Scientist: The target is UPF0102 protein AA931_03390 from Bacillota, possibly just one domain of it: MSKGAYYEEAACQYLTARGLVLLERNYRTQGGEIDLVMRDGATLVFVEVKFRSTLTYGHPLEAVSPVKQRRLKRTALFYLAQTNCCYDAVRFDVLGITKMGQTMKFLWVKGAFE

The starting design is a 68-residue minibinder: RRRRRRRRRNMTEEEALEFLKERGVDINVYEENGGKFLDVVITRGKELSEDDLEFIYDFVDKYAESLQ

Folding the sequences together gives this model.
């Protein structure tokens, strides 16, 4: 199992333990992909998972560039077009996972961009 | 006349955690299966400036290091 798959699984377990329901994993289109598609109550949540094996100062939650944000939004629109479910809101979250020796750090930013 | 004044102390870790919690940053530490986990949830990510996020990130990293 690749490190990316391992940490995406850890992200899924982290978020489900906190009340989110997994809908889709690694949703892909020709124009992009979304790591996790989840539901938080009536809110549809698209999650970008980032993993870092060491601490990196000066790299806060801005890791999702405007280009990537546009790609994620377009991919999310394709997801919405394929589903007939009604959601009250859409949200884009970022979950950063950092391993620091024997400590795992989870940094969850709800509504990182709109 | 003038008493010995206690100078205002630098913010303790507990005071910083409460300060951050008031601003929508919830920081929790827990242990599971012999491992330590640092759980940080930011509920209003788009409302924080880049300087705010850098402060939070730096504090969180230092706090995590103190747990080792």
């Amino acid at each position: 199992m690749s490190k990316g798959a391992y940490y995406e699984e850890a992200a899924c377990q982290y978020l489900t333990a906190r009340g989110l329901v997994l809908l889709e994993r690694n949703y892909r289109t020709q124009g992009g992909e979304i790591d996790l598609v989840m539901r938080d109550g009536a809110t549809l949540v698209f999650v970008e998972v980032k993993f870092r094996s060491t601490l990196t100062y000066g790299h806060p939650l801005e890791a999702v560039s405007p280009v990537k944000q546009r790609r994620l939004k377009r991919t999310a629109l394709f997801y919405l077009a394929q589903t007939n479910c009604c959601y009250d809101a859409v949200r884009f979250d970022v979950l950063g996972i950092t391993k620091m020796g024997q400590t795992m750090k989870f940094l969850w930013v709800k509504g990182a961009f709109e | 006349r003038r008493r010995r004044r206690r100078r205002r102390r630098n913010m303790t870790e507990e005071e910083a955690l409460e300060f951050l919690k008031e601003r929508g940053v919830d920081i929790n530490v827990y242990e599971e299966n012999g491992g330590k986990f640092l759980d940080v949830v930011i509920t209003r990510g788009k409302e924080l400036s880049e300087d705010d996020l850098e402060f939070i990130y730096d504090f969180v990293d230092k706090y995590a290091e103190s747990l080792q």

Where do they meet?

Colleague: The binder's second strand pairs, backbone to backbone, with the target strand running from Met104 to Lys110. Its second helix lies against the target's Leu61, Met100, Lys105 and Leu107, while binder Tyr30 and Asp39 reach Arg18 on a target helix. All the structures and binding effects here are predictions and may be mistaken.

Scientist: What does I42Q do, in that second strand?

Colleague: Predicted affinity is lower. Ile42 rests on the target's Leu107 and Val109, and its backbone bonds to Trp108 and Lys110. With glutamine, no reliable binding pose emerges. A polar amide probably suits this greasy patch poorly, so isoleucine stays.

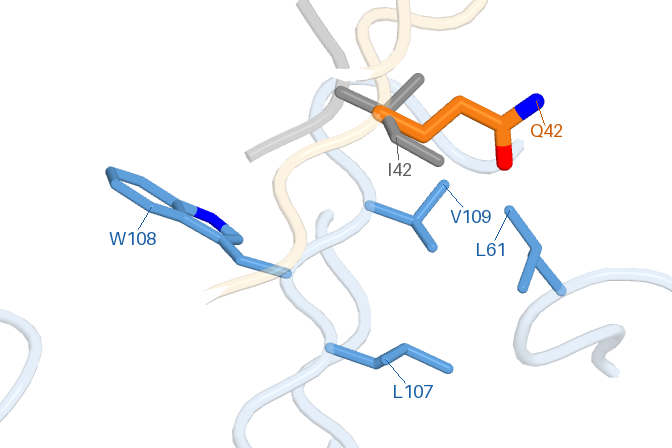
I42Q near target Leu107 and Val109, with the old side chain gray, the new one orange and target residues blue. Only one of the repeated predictions is pictured each time, with dashes for its possible hydrogen bonds; some don't hold up in repeat predictions, and the text doesn't count them.

Scientist: And G35I, at the other end of the strand?

Colleague: It ranks much higher and becomes the current lead. Glycine only grazes the target's Gln102, and isoleucine adds just a light touch on Met104. However, binder Lys36 gains a backbone hydrogen bond to Gln102 and contact with Thr103. A beta-branched residue may steady the strand and extend the pairing.

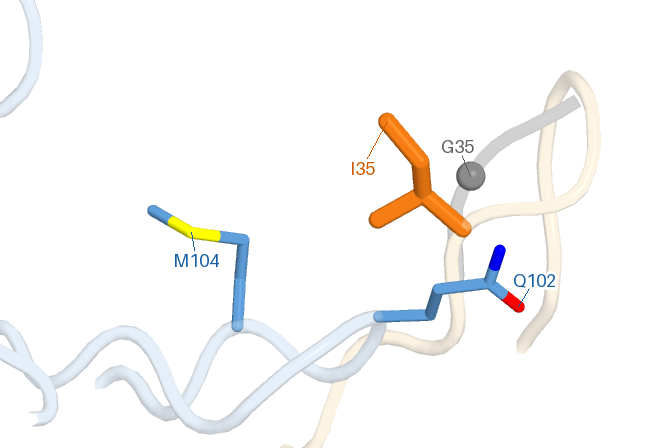
G35I beside target Gln102 and Met104.

Scientist: How does I35G/K36P/K46S/Y57F compare?

Colleague: It is a far poorer predicted binder. Besides restoring glycine, it loses the backbone bonds from position 36 to the target's Gln102 and Met104; proline has no amide hydrogen to donate. Ser46 trades a salt bridge with target Glu114 for a backbone bond to Gly111, and Phe57 touches target Gly58 instead of Leu61. Disrupted pairing is plausible, but the four effects can't be separated.

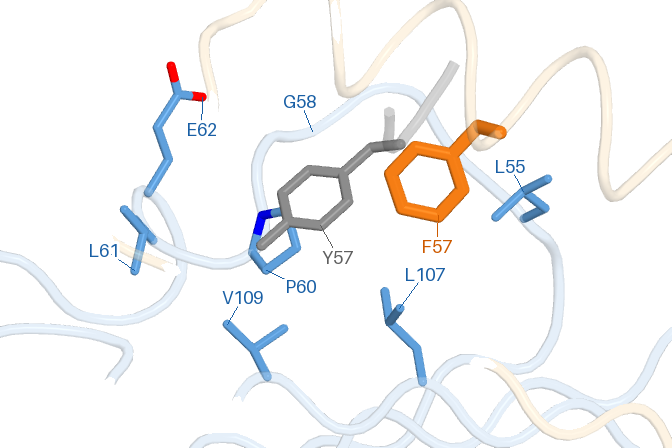
Y57F among target Gly58, Leu61 and Leu107.

Scientist: What about F37I/E54D?

Colleague: The pair is predicted to be helpful, and both replacements are kept. In the strand, Ile37 covers the target's Met104 and Phe106 just as phenylalanine does. Helix position 54 has no lasting target contact either way. Binder Tyr57 picks up target Pro60, but the contacts don't clearly explain the gain.

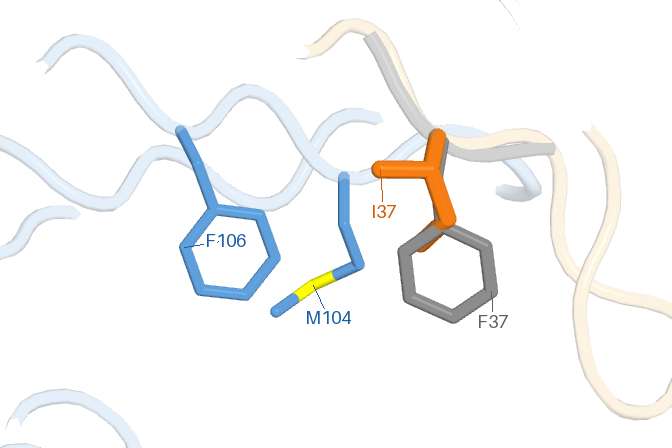
F37I with target Met104 and Phe106.

Scientist: Suppose the variant is I42E/R44I.

Colleague: Predicted affinity is much lower. Glu42 keeps the strand's backbone bonds but loses the target's Leu107. In the following loop, Arg44 hydrogen-bonds to the backbone of target Lys110 and Ala112, whereas isoleucine merely brushes Lys110. Both the charge beside a nonpolar patch and the lost bonds could contribute.

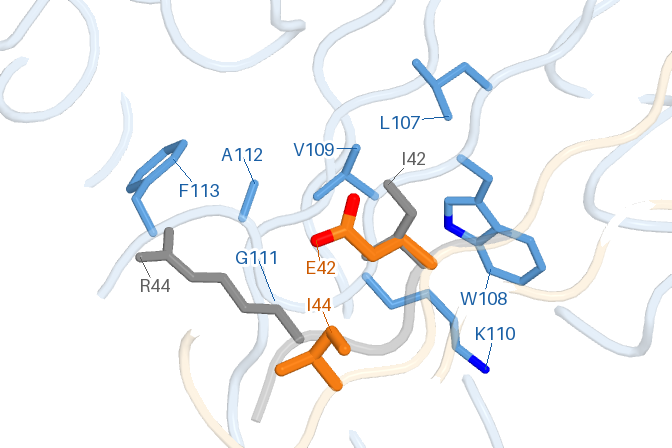
I42E/R44I near target Leu107, Val109, Lys110 and Ala112.

Scientist: And T43K, in that loop?

Colleague: It is predicted to be harmless, without improving on the current lead. Threonine and lysine both only skim the target's Lys110. Binder Gly45 and Lys46 gain backbone bonds to target Lys110 and Gly111, to no net benefit, so threonine stays.

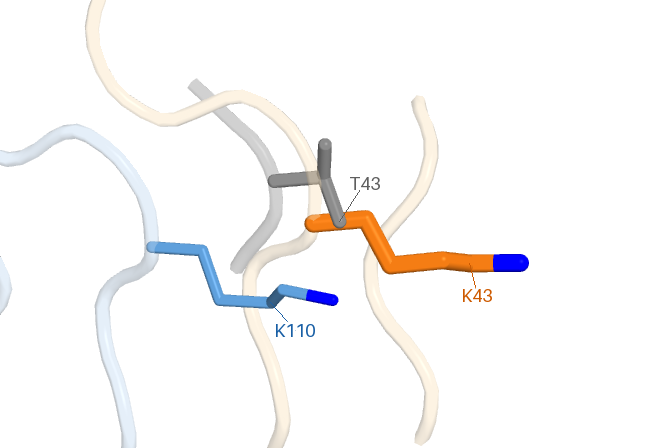
T43K next to target Lys110.

Scientist: What happens with L38F/D39N/V41P/E65L?

Colleague: It ranks far lower, and no dependable pose is found. In the current lead, Leu38 lies against the target's Lys105, Asp39 bonds to Tyr14 and Arg18, and Val41 sits on Trp108 and Lys110. Helix residue Glu65 hardly reaches target Leu55. Asparagine removes the charge that pairs with Arg18, and proline could distort the strand, though neither is examined alone.

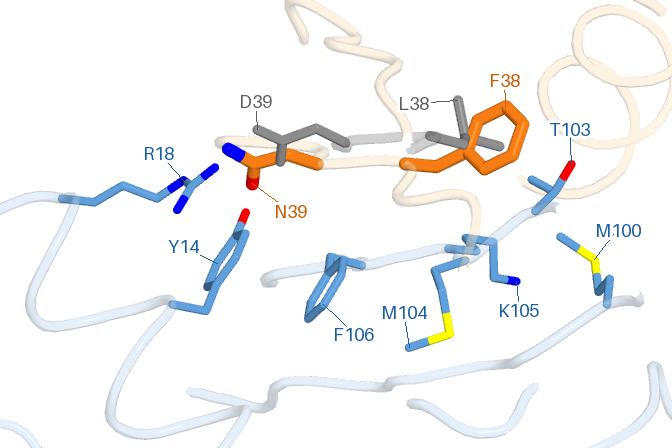
L38F and D39N, overlaid on the earlier design's pose, near target Tyr14, Arg18 and Lys105.

Scientist: What about Y57H, on the second helix?

Colleague: That makes a poorer predicted binder. Tyrosine spans the target's Pro60, Glu62 and Leu107. Histidine exchanges these for His59 and Leu61, with a hydrogen bond to His59. The new bond apparently doesn't make up for the altered packing.

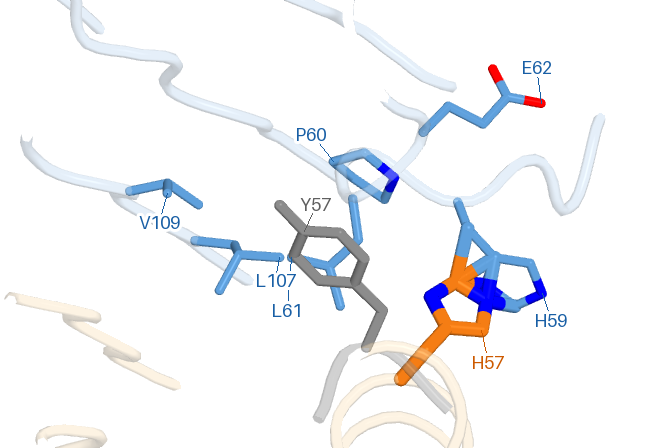
Y57H among target His59, Pro60, Leu61, Glu62 and Leu107.

Scientist: And V40A/Q68E?

Colleague: Together they are predicted to be very harmful. Ala40 keeps its strand bonds and still meets the target's Leu107, though with less bulk. At the binder's tail, Gln68 lies on target Met100 and hydrogen-bonds to its backbone; glutamate loses that hold. Unlike glutamine, it has no side-chain hydrogen bond donor, which may matter, but either replacement could be responsible.

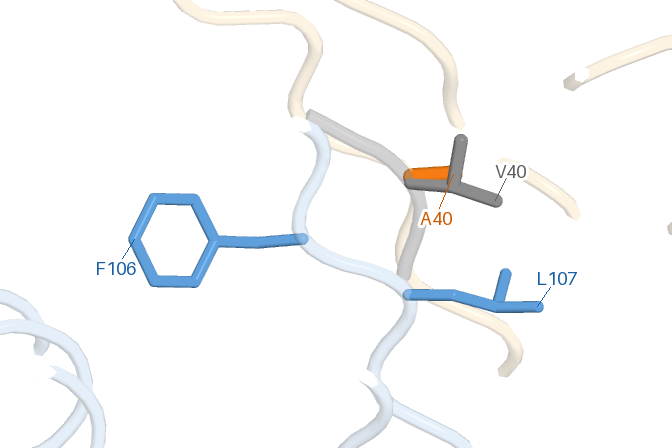
V40A beside target Phe106 and Leu107.

Scientist: How does I37W/D39E/I42D/Y57H fare?

Colleague: Predicted affinity is far lower, with no trustworthy pose to inspect. Trp37 adds bulk where isoleucine meets the target's Met104 and Phe106, Glu39 lengthens the side chain paired with Arg18, and Asp42 brings charge to Leu107 and Val109. His57 is already unfavorable alone. The individual shares are unknown.

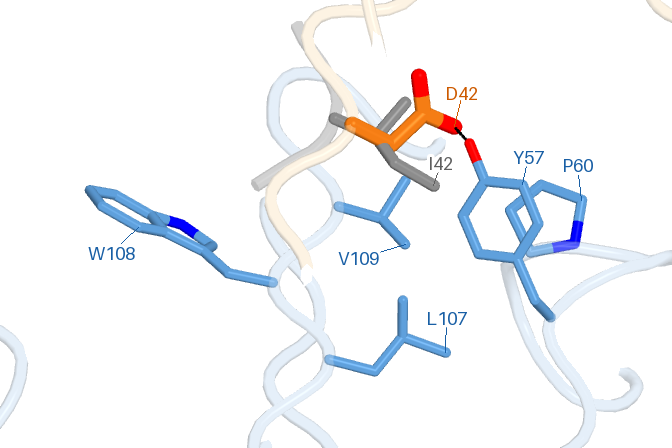
I42D near target Pro60, Leu107 and Val109.

Scientist: What comes of G45P/Y57K?

Colleague: This variant ranks higher and takes over as the current lead. Loop residue Gly45 has no stable contact, whereas proline nestles against the target's Val109 and Lys110 and may stiffen the loop. Lys57 keeps target Pro60 and adds His59, giving up Glu62 and Leu107, while binder Leu53 gains Leu61. Tyrosine is therefore dispensable here, though the credit belongs to the pair.

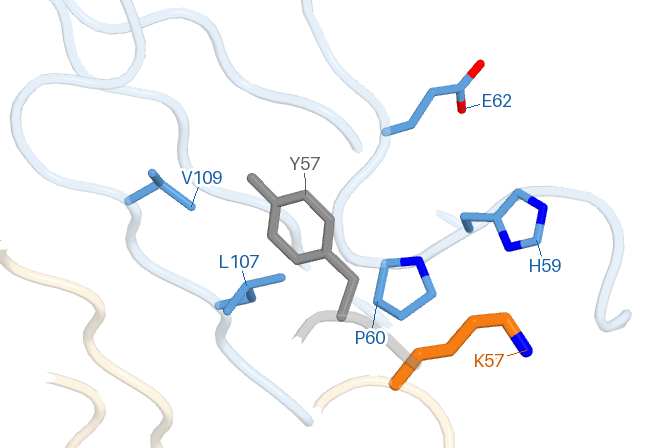
Y57K near target His59, Pro60, Glu62 and Leu107.

Scientist: And E65K, late in the second helix?

Colleague: Predicted affinity is about the same. Neither side chain holds a target contact, which probably explains why reversing the charge matters so little. The current lead stands.

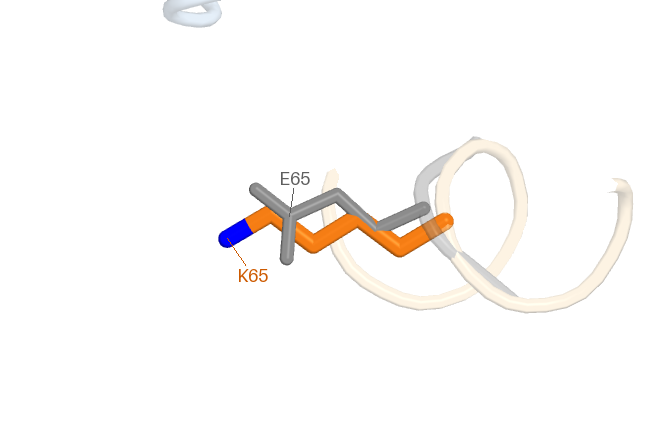
E65K, with no target residue close enough to draw.

Scientist: What about V60I, in the same helix?

Colleague: It ranks about level. Isoleucine's extra carbon turns a glancing touch on the target's Lys105 into proper packing, but that brings no clear advantage, and valine is retained.

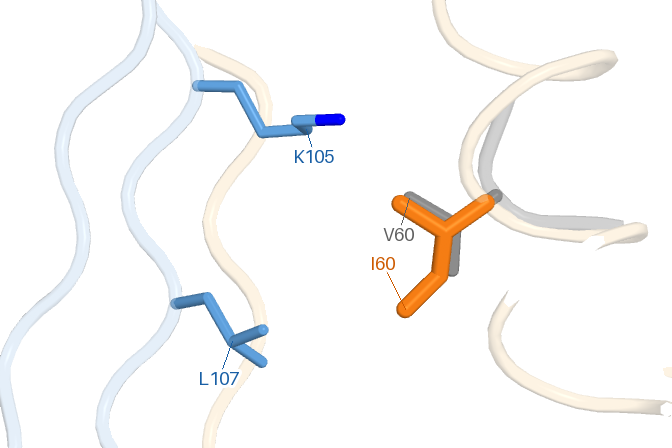
V60I beside target Lys105 and Leu107.

Scientist: How about E13R/D52E/A64L/E65K?

Colleague: It is a better predicted binder, and all four carry forward. Helix positions 13 and 52 make no sustained target contact before or after. Ala64 reaches only the target's Met100, but leucine also meets Leu55, Thr103 and Lys105. Lys65 now leans on Leu55 and Met100, and binder Leu67 gains Thr103. Since E65K alone is neutral, leucine filling this space is an attractive explanation, though it isn't isolated.

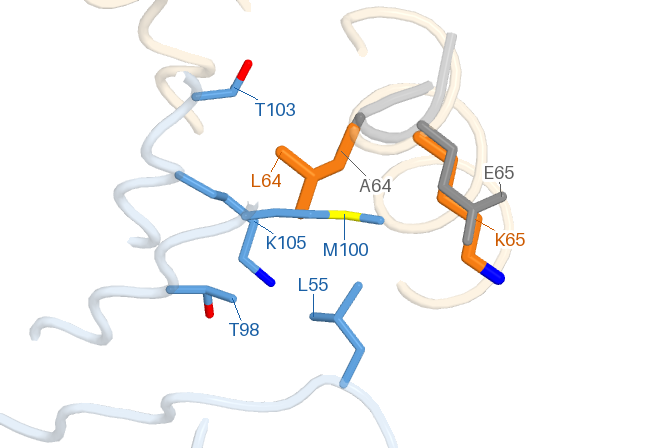
A64L/E65K against target Leu55, Met100, Thr103 and Lys105.

Scientist: And V40E/K57S?

Colleague: The pair is predicted to be harmless, but isn't adopted. Glu40 keeps the strand bonds and contact with the target's Leu107, and adds a salt bridge to Lys105. Ser57 gives up what are by now faint contacts with target Gly58 and Pro60. Other contacts shift both ways. Position 40 seems to tolerate an acid, perhaps because a positive partner is within reach.

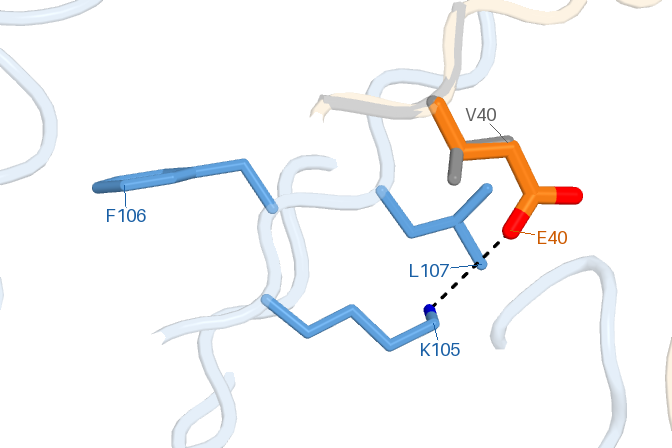
V40E with target Lys105, Phe106 and Leu107.

Scientist: What does I35Y/P45E/L64V/Q68D do?

Colleague: It ranks lower. Tyr35 keeps the target's Met104 and adds Gln102 and a hydrogen bond to Lys99. However, Glu45 loses target Lys110, Val64 retains only Leu55, and Asp68 loses the hydrogen bonds to Met100 and Thr103. The shorter side chains may loosen the binder's tail, although no single replacement can be blamed.

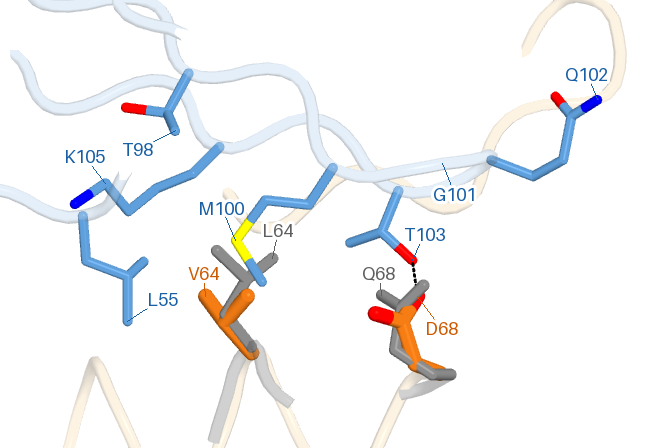
L64V/Q68D near target Leu55, Met100, Thr103 and Lys105.

Scientist: What about K36R/I42R, both in the paired strand?

Colleague: Predicted affinity is much lower. Arg36 reproduces lysine's contacts. Arg42 keeps its backbone bonds and the target's Leu61 and Val109, but loses Leu107. Binder Leu64 and Lys65 also slip off target Met100. Position 42 is the likelier cause, given how glutamine fares there.

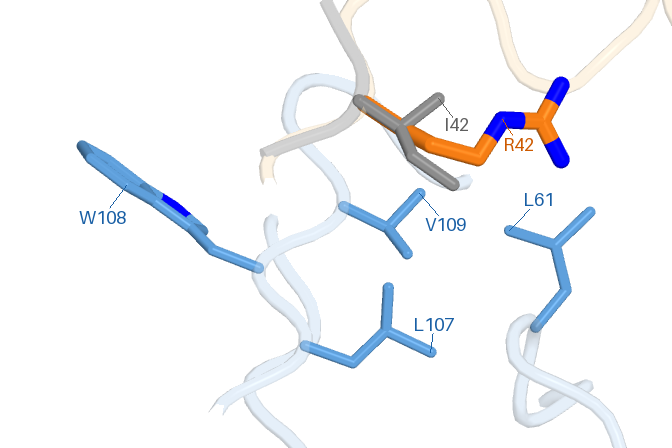
I42R among target Leu61, Leu107 and Val109.

Scientist: And I42K/P45A?

Colleague: This is a much poorer predicted binder. Lys42 likewise loses the target's Leu107, and Ala45 drops proline's contacts with Val109 and Lys110. New salt bridges form from binder Lys57 to target Glu62 and from binder Asp61 to target Arg52 and Lys105, while the bridge to Glu114 disappears. The added ion pairs apparently can't compensate for the lost packing.

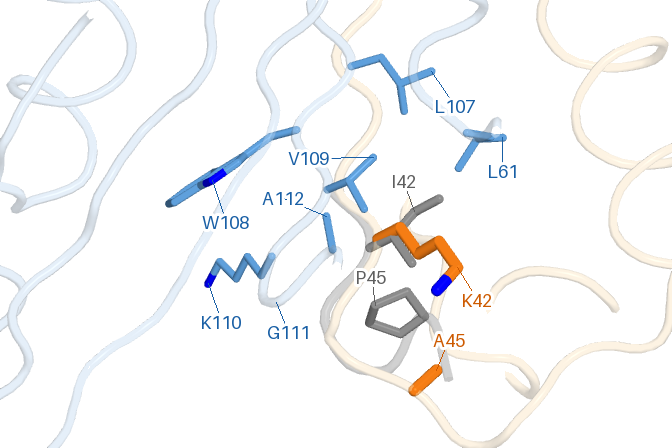
I42K/P45A near target Leu61, Leu107, Val109 and Lys110.

Scientist: What does I35V do?

Colleague: It ranks about the same, so isoleucine stays. Both touch the target's Met104, consistent with either beta-branched residue supporting this end of the strand.

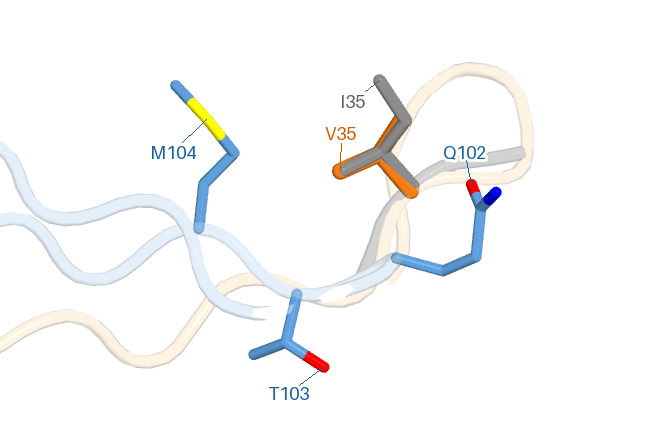
I35V beside target Gln102, Thr103 and Met104.

Scientist: Which design is best overall?

Colleague: The one carrying E13R/G35I/F37I/G45P/D52E/E54D/Y57K/A64L/E65K. It is a far better predicted binder than the start, with a confidently modelled interface: RRRRRRRRRNMTREEALEFLKERGVDINVYEENGIKILDVVITRPKELSEDELDFIKDFVDKYLKSLQ

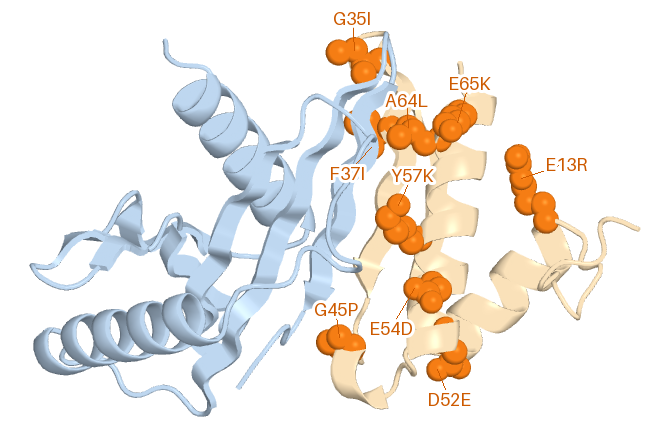
The final complex, with the target pale blue, the binder pale orange and side chains that differ from the start as orange spheres.

Scientist: So what does this target want from a binder?

Colleague: The predictions favor an unbroken strand, binder positions 35 to 42, paired with the target from Gln102 to Lys110. They prefer isoleucine or valine to glycine at 35, and a hydrophobic side chain at 42, where isoleucine covers target Leu61, Leu107 and Val109. Every variant with a polar or charged residue at 42 ranks lower.

With less certainty, since the evidence comes from combined replacements, they favor Ile37 on target Phe106, Asp39 facing Tyr14 and Arg18, Pro45 against Val109, a bulky nonpolar Leu64 between Leu55 and Met100, and Gln68 bonding to Met100 and Thr103. Positions 43 and 60 tolerate the replacements tried.

They argue against proline within the paired strand, histidine in place of tyrosine at 57, short or acidic replacements at 64 and 68, and trading nonpolar packing for extra salt bridges.